# Reviewing a minibinder against ribosomal protein uL13

The starting design is a 91-residue helical minibinder set against an arginine-rich face of large ribosomal subunit protein uL13 from the DPANN group. All structures and outcomes here are computer predictions, with no experimental check.

Target: MMKVIDATNLVLGRMATRVAKLALSGEEVAVVNCEKAVISGRQNSIVARYKAREVRATPFRGPRRRRHPERIVKRAIRGMLPAGKWTENSRGRLAFGRVKCYLGIPTEFKDKPLETIEKASFLKVTTPYYLTIEKLSQLLKGGHN

Starting binder: MNEKIIEAIIDRLFDYAEENGDDALDIFIIDFYNEKIDEIENTESADDFLDLFKELIEEYADGDKDLEEELESRVFDPVKEIVEEVIEEFR

The two are predicted to dock like this:
């Protein structure tokens, strides 16, 4: 049975570790409302960090693909999974295939119960500053460098 | 610890994550800095700094011992080596 996780107000890194763990255990996971996930911290600091990563990655695929909220979330989840060789059905590659990330709530999931990850909630973090993945995506699209 | 040493550590951690394509480490460094900034500024030693980083890992694992062990080997161990290297460079 596929778990449908609502990313709203979940801290990206904390959510990504939990989704990765679920996928490693064999569960299929859909992460919805990816644009409503958050990163803790001040906007300028977060944007500067993500722009630095974009510049380094642009030679092959370009930054446009990495600006979409569902790609930002899916990349974070991939980063929490164990690496594997190209020729292996590694645990990480198999788990990554079990994760799908979406903007909003696709119609195929509208009748399904949405779950949250309470331990990843931004309400558990002491800093008051945050940036939504939606806003991050917009700022990366409009920036130079 | 000296603010310049802390800045050097954070810069080297980000550089390491970029050089190795380590998205997990990159995310942990961002969260560490933004969530623990006040405590980081009050650290007095490498051990104090590393204890704070380990606290973040423990918060992420939240009682899951298998996840805690994985994050320790994948994330904490490289951080420890880098922190120790940077501090030696300032001696």
């Amino acid at each position: 049975m596929m778990k449908v996780i609502d990313a709203t107000n979940l801290v990206l890194g904390r959510m990504a570790t939990r989704v990765a763990k679920l996928a490693l255990s064999g569960e299929e996971v859909a992460v919805v409302n990816c644009e409503k996930a958050v990163i803790s911290g001040r906007q300028n600091s977060i944007v500067a960090r993500y722009k630095a990563r974009e510049v380094r990655a642009t030679p092959f695929r370009g930054p446009r693909r990495r600006r979409h909220p569902e790609r930002i979330v899916k990349r974070a989840i991939r980063g929490m999974l164990p690496a594997g060789k190209w020729t292996e059905n590694s645990r990480g590659r198999l788990a990554f295939g079990r994760v799908k990330c979406y903007l909003g709530i696709p119609t195929e999931f509208k009748d399904k119960p949405l779950e949250t990850i309470e331990k990843a909630s931004f309400l558990k973090v002491t800093t008051p500053y945050y940036l939504t993945i939606e806003k991050l995506s917009q700022l990366l699209k409009g920036g130079h460098n | 610890m000296n603010e310049k040493i802390i800045e050097a550590i954070i810069d080297r951690l980000f550089d390491y994550a970029e050089e190795n394509g380590d998205d997990a480490l990159d995310i942990f460094i961002i969260d560490f800095y933004n969530e623990k900034i006040d405590e980081i500024e009050n650290t007095e030693s490498a051990d104090d700094f590393l204890d704070l980083f380990k606290e973040l890992i423990e918060e992420y694992a939240d009682g899951d011992k298998d996840l805690e062990e994985e994050l320790e080997s994948r994330v904490f161990d490289p951080v420890k080596e880098i922190v120790e290297e940077v501090i030696e460079e300032f001696r």

Binder helix 2 runs across the site. Its D23 and D26 pair with target R53, also reaching R75 and R49 respectively. A24, I27 and F28 gather around target M80, while N34 and E35 meet target S40. From helix 1, F14 and E18 contact target R49. Helix 3 lays Y60 against target G13, R14 and T17, and the following loop offers acids to target R18, K21 and K119.

Each mutant is built on, and compared with, the best design so far, called the baseline.

## 1. E18I and A24M

Together, E18I and A24M are predicted to boost binding. In helix 1, E18 forms salt bridges with target R49 and R56, whereas I18 rests against R53 and R56. In helix 2, methionine keeps alanine's contact with target M80. Binder D26 loses its bridge to R49. Added nonpolar packing may outweigh the lost charge pairs, though neither edit is isolated. Both enter the baseline.

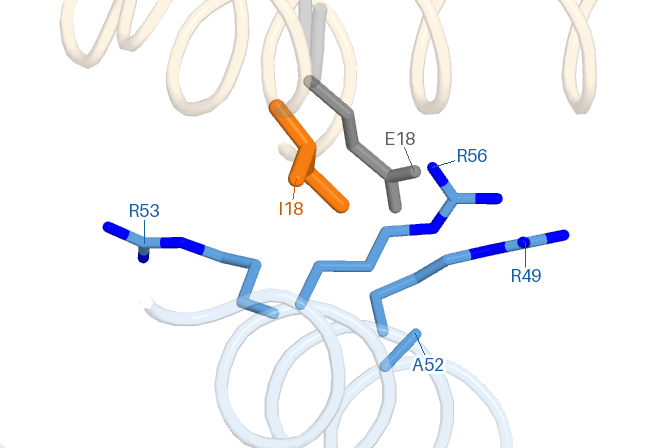
E18I beside target R49, A52, R53 and R56, with the old side chain gray, the new one orange and target residues blue. Only one of the repeated predictions is pictured each time, with dashes for its possible hydrogen bonds; the text counts only contacts that most of the models share.

## 2. D31E

With D31E, predicted affinity falls. In helix 2, D31 only grazes target V11, G13, R14 and I39. Glutamate reaches the backbone of G13 and R14 and hydrogen-bonds there, while binder D64 loses contact with target K21. The new bonds may not repay the cost of confining a longer charged side chain. D31 stays.

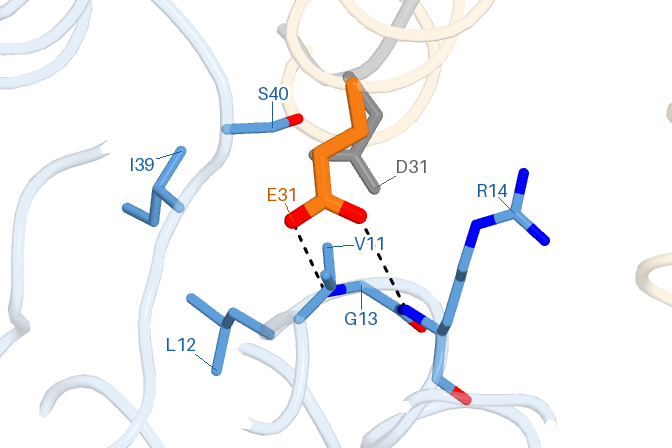
D31E with target V11, L12, G13, R14, I39 and S40.

## 3. D11E and D23N

The D11E and D23N mutant is far inferior by the score. Binder D11 merely brushes target R49, and E11 finds no lasting partner. D23 bridges target R53 and R75, but neutral asparagine hardly engages either. Removing the charge between these arginines is the likelier cause, and both edits are dropped.

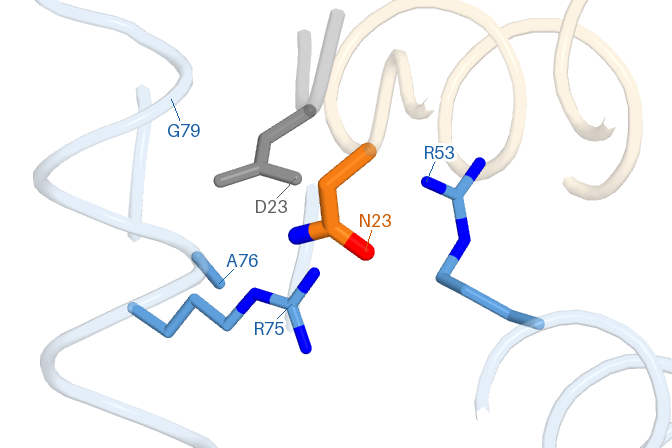
D23N with target R53, R75, A76 and G79.

## 4. E35A and Y60F

E35A with Y60F is predicted to destabilize the complex greatly. In the baseline, E35 pairs with target R14 and lies against S40 and V125, while Y60 covers G13, R14 and T17. The mutant lacks a carboxylate and a hydroxyl near R14 and cannot be placed reliably, so the two effects remain entangled. Neither edit is kept.

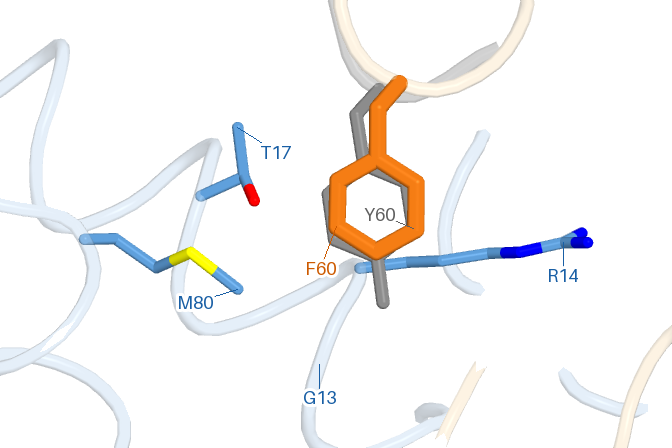
Y60F with target G13, R14, T17 and M80.

## 5. E19Q

The modelled interaction gets stronger with E19Q. This helix 1 position goes from no persistent contact to a faint touch on target R56, and binder R74 gains a hydrogen bond to the backbone of target M80. Local contacts explain little, but removing an acid might ease repulsion within this very acidic binder. Q19 joins the baseline.

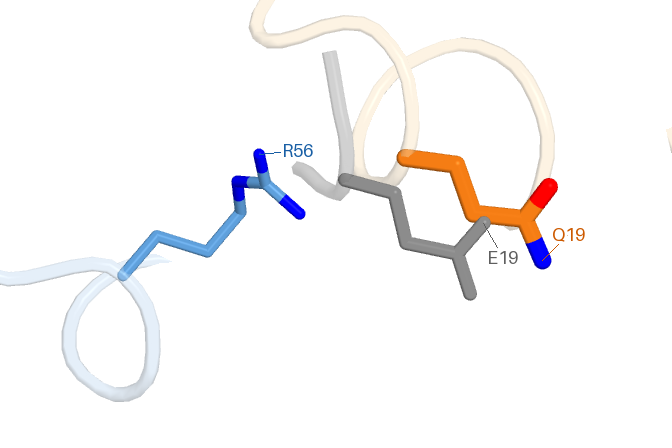
E19Q with target R56.

## 6. E35R and E70D

Predicted affinity falls sharply with E35R and E70D, and the binder's placement becomes uncertain. E70, in helix 4, only skims target M80, whereas E35 bridges R14 and hydrogen-bonds to S40. Putting a positive charge beside R14 is the more plausible culprit. The baseline stands.

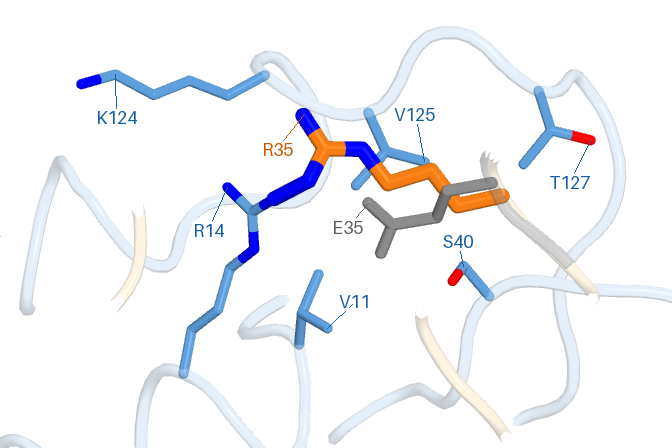
E35R with target V11, R14, S40, K124, V125 and T127.

## 7. D31E and L56F

D31E plus L56F leaves predicted affinity about level. D31, which bridges target R14 in this baseline, gives way to a glutamate touching V11 and the G13 backbone. Binder residue 56 stays marginal to R14. Binder Y60 gains hydrogen bonds to the backbone of G13 and R14, while E59 loses its R14 bridge. These shifts may cancel, and neither edit is adopted.

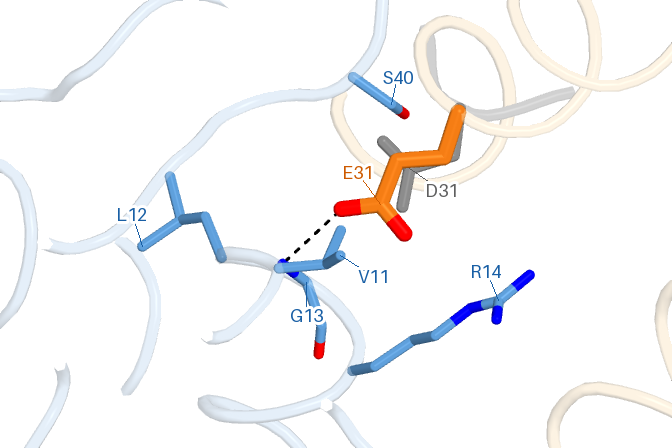
D31E with target V11, L12, G13, R14 and S40.

## 8. L56D and Y60E

L56D and Y60E are predicted to diminish binding severely, leaving no dependable binding mode. L56 scarcely meets the target, so it may mainly support the binder's fold. Y60 supplies a broad surface against target G13, R14 and T17. Acids probably replace neither role, even beside arginine, and both are discarded.

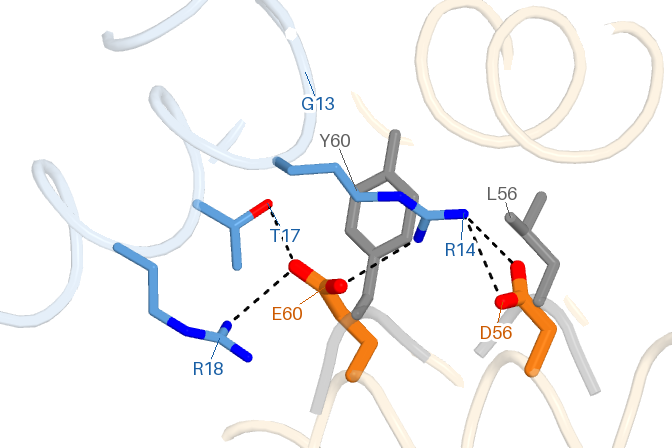
Y60E and L56D with target G13, R14, T17 and R18.

## 9. F14N and Y60Q

The modelled interaction gets much weaker with F14N and Y60Q. Binder F14 normally leans on target R49, and Y60 on the G13 to T17 stretch. With amides replacing both rings, no trustworthy arrangement emerges. Lost aromatic packing at separate patches is a reasonable explanation, and the baseline holds.

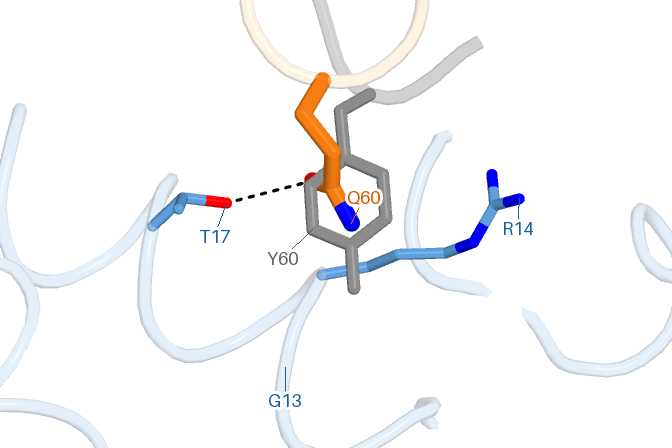
Y60Q with target G13, R14 and T17.

## 10. F14N and Q19E

Combining F14N with Q19E is inferior by the score. Like phenylalanine, N14 lies against target R49 and hydrogen-bonds to it, and binder residue 19 remains at the fringe of R56. Q19E undoes an earlier gain, which could account for the decline without any cost from F14N. Neither is retained.

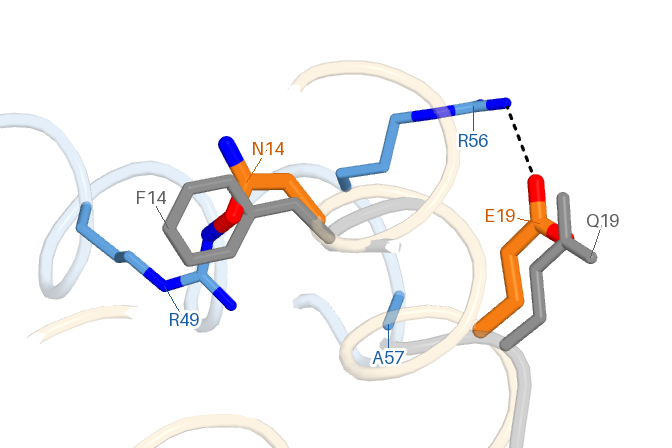
F14N and Q19E with target R49, R56 and A57.

## 11. F14N and D23E

F14N paired with D23E is predicted to destabilize the complex markedly. N14 still contacts target R49, and E23 preserves the bridges to R53 and R75 while pressing on R75 and G79. Elsewhere, binder D31 releases target R14, and A61 loses its backbone bond to R18. The longer acid may shift the binder, but blame cannot be assigned. Both edits are set aside.

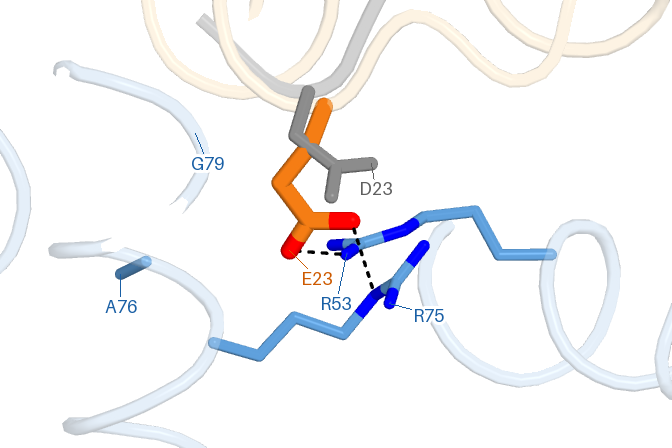
D23E with target R53, R75, A76 and G79.

## 12. D26H and A61G

Predicted affinity rises substantially with D26H and A61G. In helix 2, D26 bridges target R49 and R53, whereas histidine lies against both and hydrogen-bonds to the R49 backbone. G61, ending helix 3, keeps the backbone bond to target R18. Binder D11 now pairs with R49, and I18 gains packing on A52 and R53, although D64 leaves target K21.

A ring may fit these arginines better while freeing R49 for another acid, and glycine may relax the turn. Their shares are unknown, and both enter the baseline.

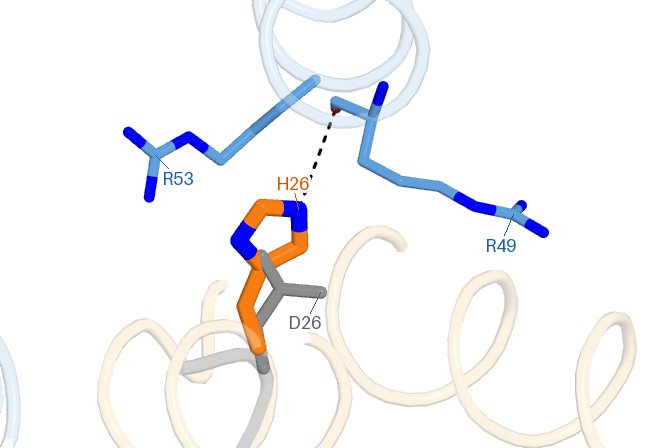
D26H with target R49 and R53.

## 13. D31E and Y60Q

D31E with Y60Q is far inferior by the score. E31 trades the bridge to target R14 for contacts with V11 and G13. Q60 still reaches R14 and R18 but loses tyrosine's packing on G13 and T17. Hydrogen bonds from binder N34, G61 and R74 also disappear, suggesting a broadly loosened fit. The baseline is unchanged.

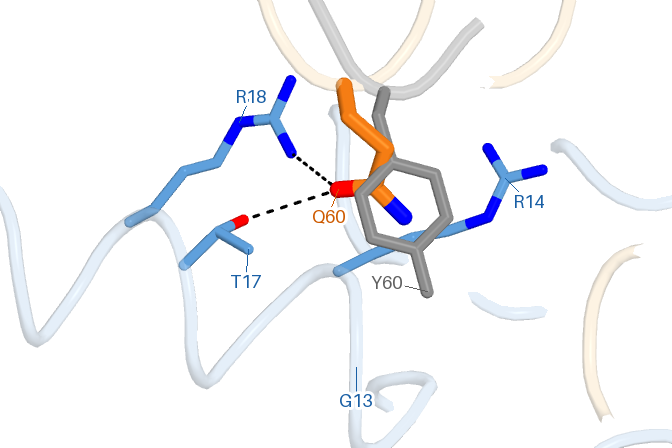
Y60Q with target G13, R14, T17 and R18.

## 14. I27L and D31E

I27L and D31E are predicted to diminish binding greatly. Binder I27 sits on target A76 and M80, but leucine contacts L12 and G13 instead. E31 again swaps the R14 bridge for the G13 backbone. Side-chain shape may matter at 27, since leucine is similarly hydrophobic, though D31E clouds the comparison. Neither carries forward.

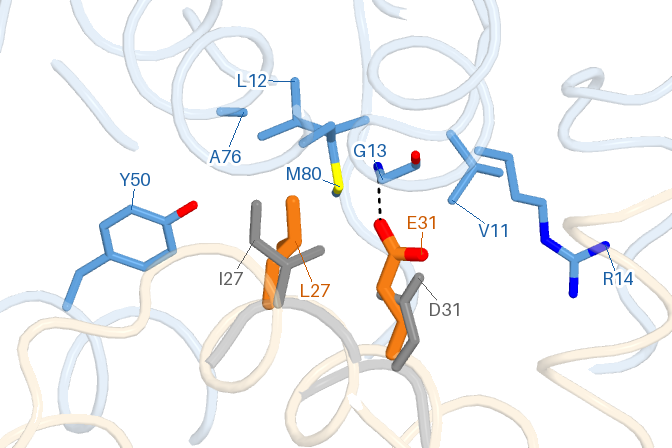
I27L and D31E with target V11, L12, G13, R14, Y50, A76 and M80.

## 15. D23E and Y60Q

With D23E and Y60Q, the modelled interaction gets far weaker. E23 keeps the bridge to target R53 but only packs against R75 and G79. Q60 again leaves G13 and T17 uncovered, and binder D31 and G61 lose their links to target R14 and R18. Both patches appear compromised, and the mutant is dropped.

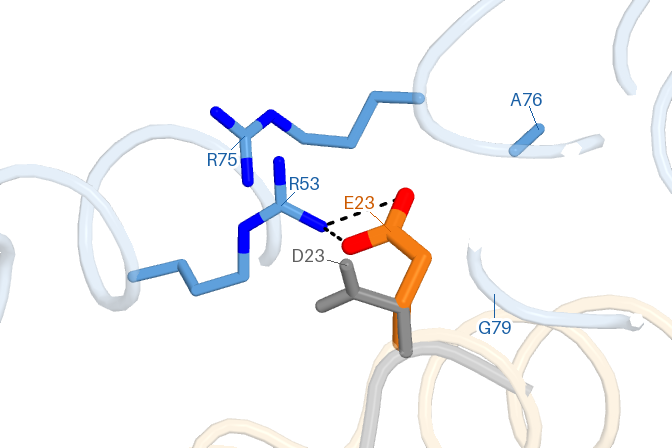
D23E with target R53, R75, A76 and G79.

## 16. D23E and L56F

D23E alongside L56F is roughly equivalent by the score. E23 bridges target R53 and R75, while F56, like leucine, hardly reaches R14. Binder Y60 gains a bond to the R14 backbone and cedes target T17 to L67. Binder D31 loses its R14 bridge, and H26 its packing on R49. Glutamate at 23 can thus be tolerated, perhaps with help from F56, but the baseline remains.

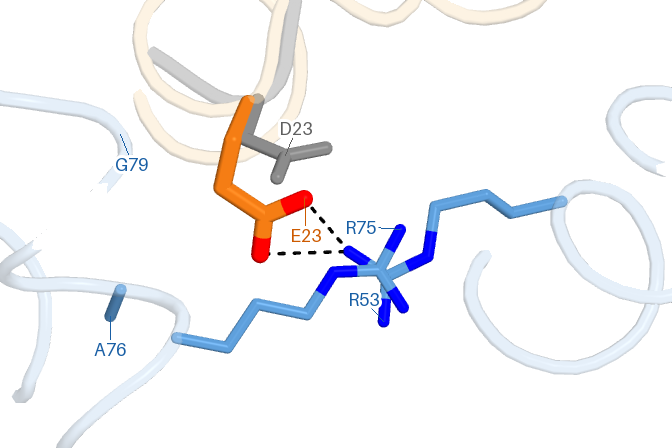
D23E with target R53, R75, A76 and G79.

## 17. D15K and D31E

Predicted affinity falls steeply with D15K and D31E. In helix 1, D15 lightly touches target R56, and lysine makes no consistent contact. E31 once more exchanges the R14 bridge for the G13 backbone. A positive charge near the target's arginines may compound that change. Both edits are declined.

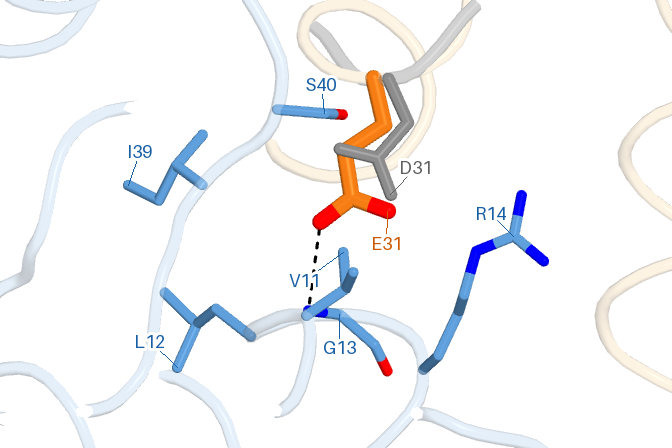
D31E with target V11, L12, G13, R14, I39 and S40.

## 18. D23E and L67F

D23E and L67F are predicted to destabilize the complex considerably. E23 retains the bridges to target R53 and R75 and adds contact with A76 and G79. In helix 4, L67 only grazes target R18, while F67 presses on T17 and K21. Binder D31 and G61 lose their bonds to R14 and R18, so the added bulk may displace neighbours. The baseline stays.

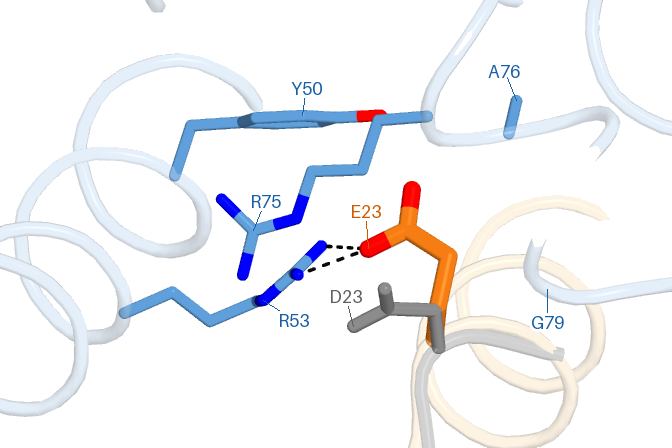
D23E with target Y50, R53, R75, A76 and G79.

## 19. Q19E and E35D

The Q19E and E35D mutant is predicted to diminish binding sharply, even though E19 gains a salt bridge to target R56. D35 keeps the bonds to R14 and S40 but loses packing on S40 and V125. Binder D31 and N34 also let go of target R14 and S45. The shorter reach probably adds to the cost of reversing E19Q, and neither edit is kept.

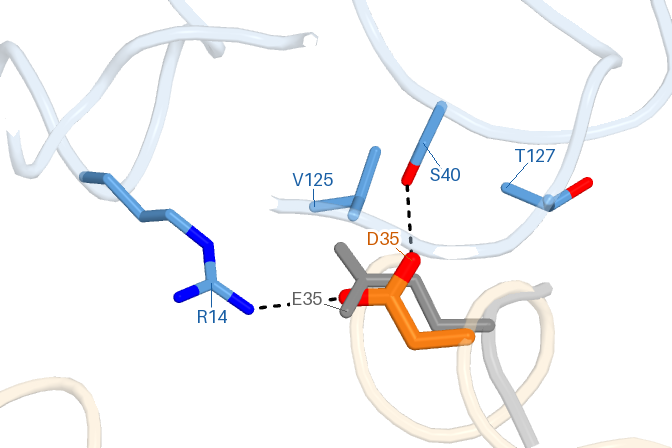
E35D with target R14, S40, V125 and T127.

## The resulting design

Mutant 12 is the overall best, carrying E18I, E19Q, A24M, D26H and A61G. Its predicted affinity is far above that of the start, and its interface is modelled with confidence.

Final binder: MNEKIIEAIIDRLFDYAIQNGDDMLHIFIIDFYNEKIDEIENTESADDFLDLFKELIEEYGDGDKDLEEELESRVFDPVKEIVEEVIEEFR

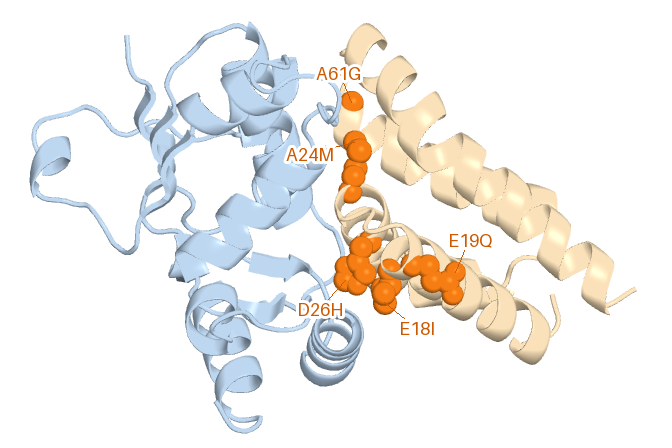
The final complex, with the target pale blue, the binder pale orange and side chains that differ from the start as orange spheres.

## What the predictions favor

The predictions favor well-placed acids interleaved with packing side chains. Binder D23 sits between target R53 and R75, while D31, E35 and E59 surround R14. Aspartate is the safest choice at 23 and 31, and glutamate at 35, where it also reaches S40 and V125. Binder Y60 covers target G13, R14 and T17, and every mutant replacing it fares much worse, although each carries a second edit.

Around target R49 and R53, the favored design packs with F14, I18 and H26 and leaves the R49 salt bridge to D11. Binder M24 and I27 give target M80 nonpolar partners. Neutral Q19 is the only gain traced to a single edit, while G61 is supported only together with H26.

The computed results argue against removing the negative charge at 23 or 35, replacing the tyrosine at 60, or adding positive charge near the target's arginines. Leucine at 27 and phenylalanine at 67 are also suspect. Extra salt bridges or hydrogen bonds alone do not ensure higher predicted affinity on this surface.